Mutating a nanobody against a multi-ubiquitin domain-containing protein

Our target is a multi-ubiquitin domain-containing protein from Actinomycetes, possibly just one domain of it: MSRPDGASASRPPRTYKIIVNGQERTVSTEKLSFEEVVSLAFDPVPTGPSVLITVSFRHADQKPAEGTITAGNSVKIKNRTVFSVTATDKS

Our starting nanobody, numbered sequentially along the chain, is: EVQLVESGGGLVQTGDSLRLSCAASGSLTNVFSEAWFRQAPGKQRELVARVNAAGTTKYADFAKVRFTISRDTAKQTVYLQMSSLRPEDTAVYYCAVPTLYGDYWGQGTQVTVSS

This is the structural model for those sequences.
Amino acid sequence: MSRPDGASASRPPRTYKIIVNGQERTVSTEKLSFEEVVSLAFDPVPTGPSVLITVSFRHADQKPAEGTITAGNSVKIKNRTVFSVTATDKS
Amino acid sequence: EVQLVESGGGLVQTGDSLRLSCAASGSLTNVFSEAWFRQAPGKQRELVARVNAAGTTKYADFAKVRFTISRDTAKQTVYLQMSSLRPEDTAVYYCAVPTLYGDYWGQGTQVTVSS
Repeated sequence: MSRPDGASASRPPRTYKIIVNGQERTVSTEKLSFEEVVSLAFDPVPTGPSVLITVSFRHADQKPAEGTITAGNSVKIKNRTVFSVTATDKS
Repeated sequence: EVQLVESGGGLVQTGDSLRLSCAASGSLTNVFSEAWFRQAPGKQRELVARVNAAGTTKYADFAKVRFTISRDTAKQTVYLQMSSLRPEDTAVYYCAVPTLYGDYWGQGTQVTVSS
């Protein structure tokens, strides 16, 4: 005679702790887009026709686990994934 | 060609609230952030609030308590909820969307707060 099938507790959102330009960030998605990573690195994001933005990563949860990403692409992350973001104005 | 259209401005009394909207007329891609700026007569344009692609918000000091930025991604619309308005909030309010391919600006909406 018993029952508590009280399986109503919600699960917490999964989070990841990553490094962006040497600073820790907490995110709740398994993938980060180019735009999301750039926005974590700069506030505001430098923009303009002569601005070049480069994103590199290491310790990602994918193969290859290191490299660069471009606009429209994403990186599958894990705890301690590291991003390096540069913005160069060549005007 | 994408255009940003602000709405929701007007003449209100001190203490009133207003909600500004900024909607895109087409698809925006590679968006870094969505922001509200304002410019009062004789003053330089200044940031009011910004929300970036990662979901982080930033507010000017004058806006931190009284204003809230939010967005509806499905509608490509960003909002500015303004509460406890004061005469010094009188300005033209602009939305701005910096992207990889260029920065988009709306034409502005006038907010006038009378005593």

Every structure and binding effect here is a computed prediction, and none has been measured.

We begin with N30S/E34T. With these mutations in place, the nanobody is predicted to bind far worse. In the parent, our best design so far, CDR1 residue N30 hydrogen-bonds to the target's E35 and rests against it, while the nanobody's E34 has no lasting contact. The mutant finds no reliable pose, and we cannot separate the two mutations.

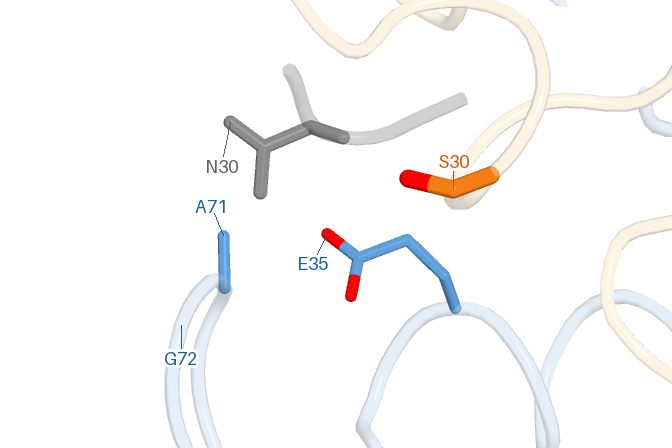
N30S, overlaid on the parent's pose near target E35, A71 and G72, with the old side chain gray, the new one orange and target residues blue. In every panel, a dashed line is a polar contact in that particular model; the text goes by what most predictions agree on, which may be fewer bonds.

The K58N/L100W mutant may well bind much less tightly than the parent, by prediction. Originally, K58 in CDR2 grazes the target's D43, and L100 in CDR3 grazes its A71. Now the model cannot place the nanobody with confidence. Lost charge or added bulk could be responsible.

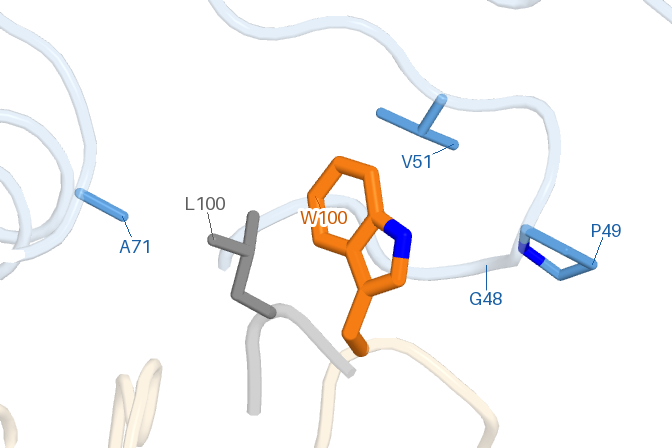
L100W with target G48, P49, V51 and A71.

Consider N30K. Predicted affinity falls sharply. You might expect lysine to suit the target's acidic E35, but it only lies against E35 and A71, without asparagine's hydrogen bond. The nanobody's N52 also loses its bond to the backbone of target S39. A long side chain here probably shifts the fit.

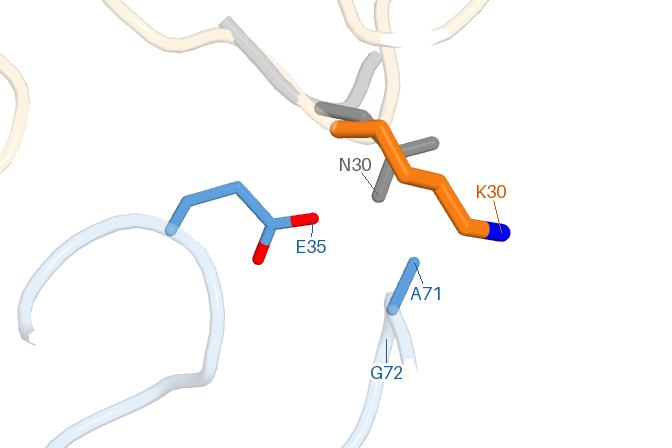
N30K with target E35, A71 and G72.

With A54P in CDR2, the modelled binding is worse. Alanine sits against the target's L40, and proline reaches E36 as well. But N52 again loses its backbone bond, and the nanobody's F32 loses contact with target F34. The rigid ring may distort the loop.

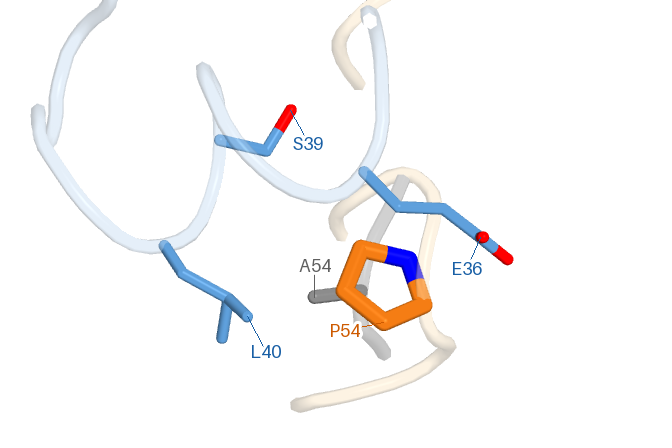
A54P with target E36, S39 and L40.

Next is P98L/T99V in CDR3, which is expected to bind less tightly than the parent. Both original residues skim the target's T47. Leucine presses closer, valine still skims it, and the nanobody's A54 gains contact with target S39. However, N30 stops resting against target E35, and our D103 loses its hydrogen bond to T47. Perhaps the loop has changed shape.

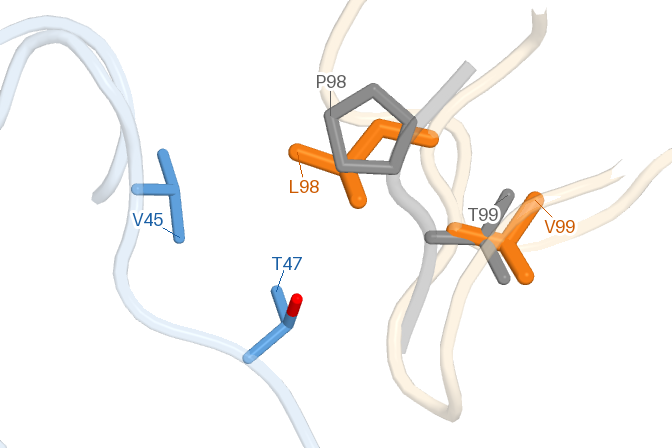
P98L/T99V with target V45 and T47.

Take E34M/Y101W. Computed affinity drops steeply, and no dependable pose emerges. Neither nanobody residue, E34 in CDR1 or Y101 in CDR3, has a steady hold on the target in the parent, so the contacts don't explain this.

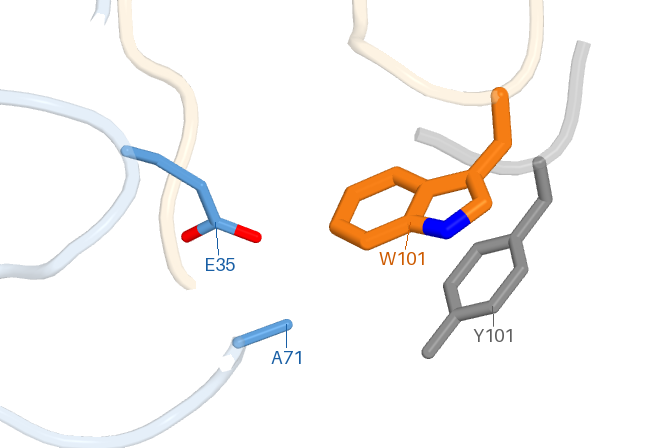
Y101W with target E35 and A71.

With D103T in CDR3, the nanobody is predicted to bind about the same. Aspartate hydrogen-bonds to the target's T47, whereas threonine only brushes it. That bond seems to be worth little, perhaps because water is an equally good partner. We keep the parent.

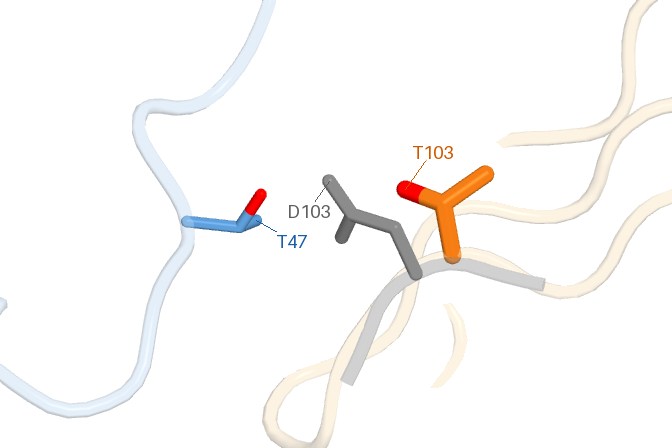
D103T with target T47.

The F32S/A54L mutant is expected to bind far more weakly. In the parent, F32 of CDR1 nestles among the target's F34, E35, V38, V45, T47 and I53, with a backbone hydrogen bond to S39, while A54 meets L40. The mutant has no convincing pose. Small, polar serine would leave that largely hydrophobic pocket unfilled, though the bulkier leucine could contribute too.

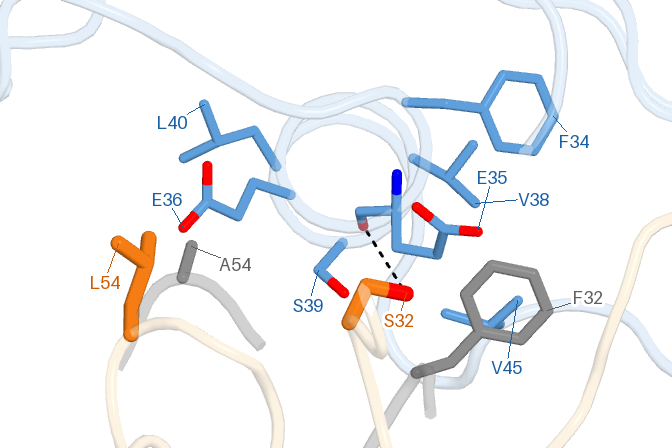
F32S/A54L with target F34, E35, V38, S39, L40 and V45.

Now consider F32V/K58L. Predicted affinity is greatly lowered, again without a trustworthy pose. Valine is hydrophobic but probably too short to replace the ring in that pocket. Leucine also removes the positive charge near the target's D43, so the cause may be shared.

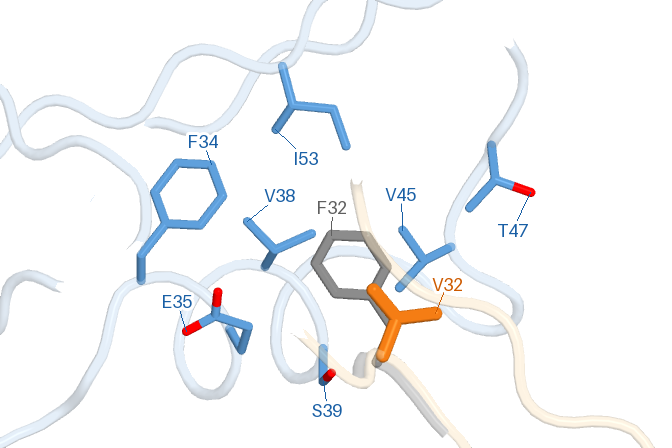
F32V, overlaid on the parent's pose, with target F34, V38, V45 and I53.

With N52Y/D103W in place, the modelled binding is far worse, and the pose becomes uncertain. In the parent, N52 of CDR2 lies against the target's S39 and bonds to its backbone, and D103 bonds to T47. Since D103T gives up its bond harmlessly, we might suspect the tyrosine, but either large ring could crowd the interface.

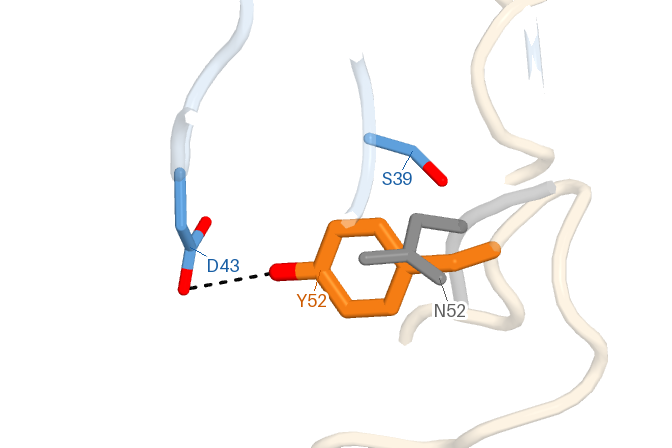
N52Y with target S39 and D43.

On its own, A53N in CDR2 is predicted to bind less tightly than the parent. Alanine fits against the target's E35 and E36. Asparagine keeps the E36 contact and adds hydrogen bonds to the E35 backbone and S39, yet our F32 loses touch with target F34. The new bonds apparently don't repay the disturbed packing.

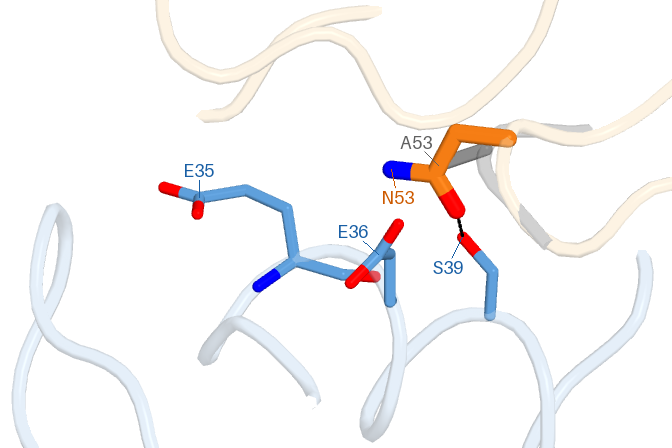
A53N with target E35, E36 and S39.

Look at T56I, also in CDR2. Predicted affinity rises. Threonine has no steady contact, while isoleucine just reaches the target's L40. A hydrophobic side chain suits that neighbor, although so light a touch may not explain the whole gain. This mutant becomes the parent.

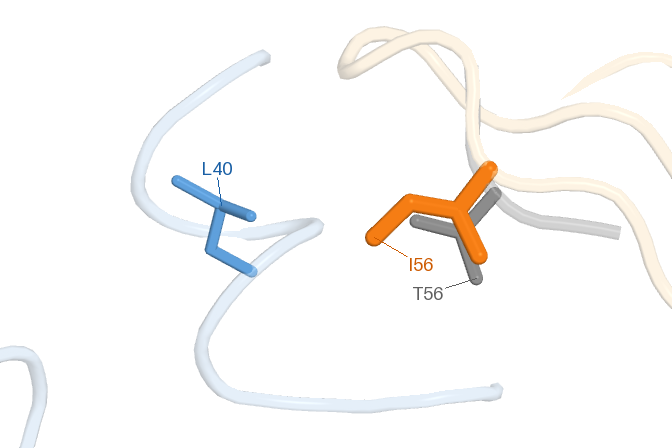
T56I with target L40.

With T99G added, the nanobody is expected to bind far worse. Glycine, like threonine, hardly meets the target's T47. Elsewhere, N30 loses both its bond and its packing with target E35, and D103 loses its bond to T47. This echoes P98L/T99V and suggests that T99 helps hold the binding loops in position.

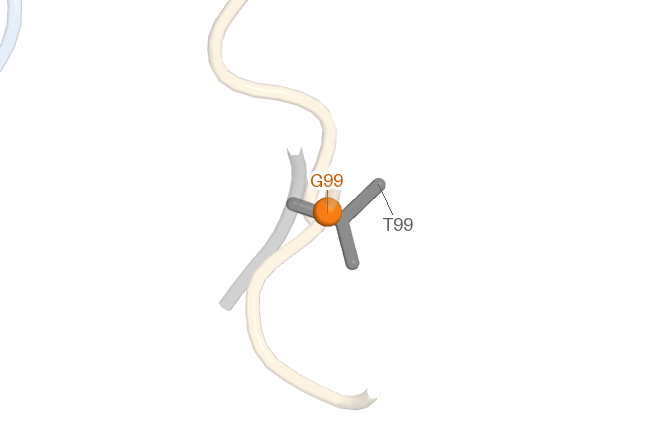
T99G, with no target residue close enough to draw.

The S33A mutant may well bind more tightly than the parent, the prediction says. Neither serine nor alanine at this CDR1 position keeps a target contact, so the contacts offer no explanation. Alanine might help settle the neighboring F32. We carry it forward with T56I.

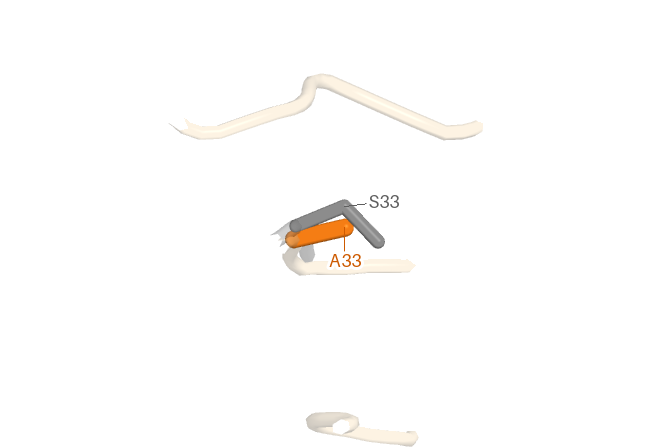
S33A, with no target residue close enough to draw.

Consider N30S/L100V. Computed affinity goes up, and we keep both mutations. Serine preserves asparagine's hydrogen bond and packing with the target's E35. Where leucine only grazed target A71, the more compact valine sits against both A71 and F34. That new hydrophobic contact is a plausible source of the gain, though neither mutation is tested alone. Serine's success here also points to E34T as the trouble in our first mutant, albeit on a different parent.

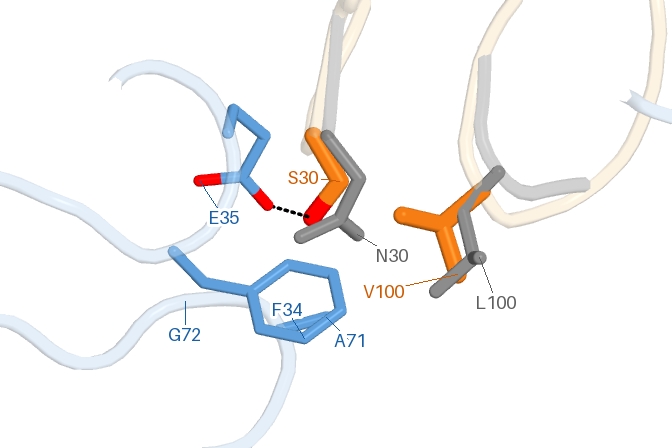
N30S/L100V with target F34, E35, A71 and G72.

With F32G in place, the nanobody is predicted to bind far worse and has no reliable pose. Glycine removes the entire side chain from the target's pocket around F34, V38, V45 and I53, and may loosen the loop as well. This time there is no second mutation, so the loss belongs to position 32.

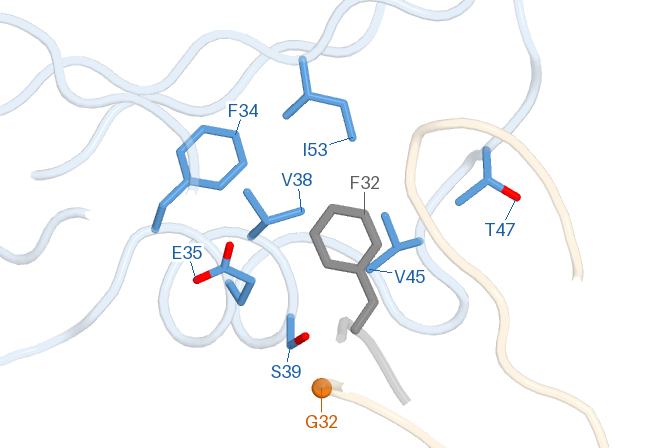
F32G, overlaid on the parent's pose, with target F34, V38, V45 and I53.

Our best design therefore carries N30S/S33A/T56I/L100V. It has a confidently modelled interface and is predicted to bind far better than the start: EVQLVESGGGLVQTGDSLRLSCAASGSLTSVFAEAWFRQAPGKQRELVARVNAAGITKYADFAKVRFTISRDTAKQTVYLQMSSLRPEDTAVYYCAVPTVYGDYWGQGTQVTVSS

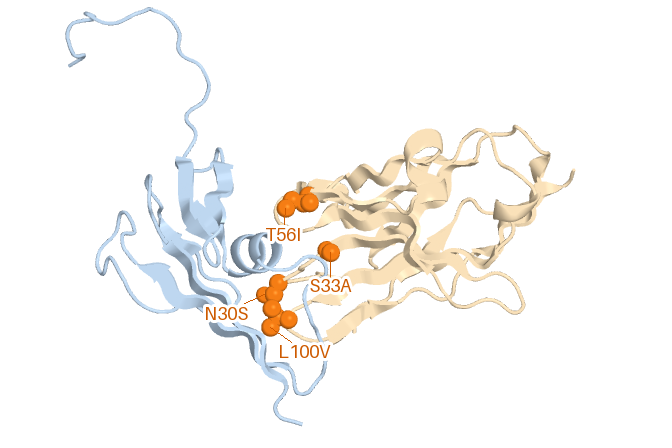
The whole final complex, with the target pale blue, the nanobody pale orange and the side chains that differ from the start as orange spheres.

So what does this target want? Above all, the predictions favor a large hydrophobic side chain, here phenylalanine, at nanobody position 32, filling the pocket beside the target's helix. Around it, they favor a short hydrogen-bonding residue at 30 for target E35, asparagine at 52 for the S39 backbone, and small alanines at 53 and 54 against E35, E36, S39 and L40. The nanobody's R50, which we never mutate, forms a salt bridge with target D43 and in the final design also rests on P44.

At the edges, the predictions favor modest hydrophobic residues: valine at 100 against target F34 and A71, isoleucine at 56 near L40, and alanine at 33. The hydrogen bond from D103 looks optional.

They disfavor shrinking F32, and they disfavor lysine at 30, asparagine at 53, proline at 54 and glycine at 99. Mutants that replace the nanobody's E34 or K58, or introduce large aromatics, also fare badly, though we see those changes only in pairs. Be wary of any new contact that disturbs the fit around F32 and N52.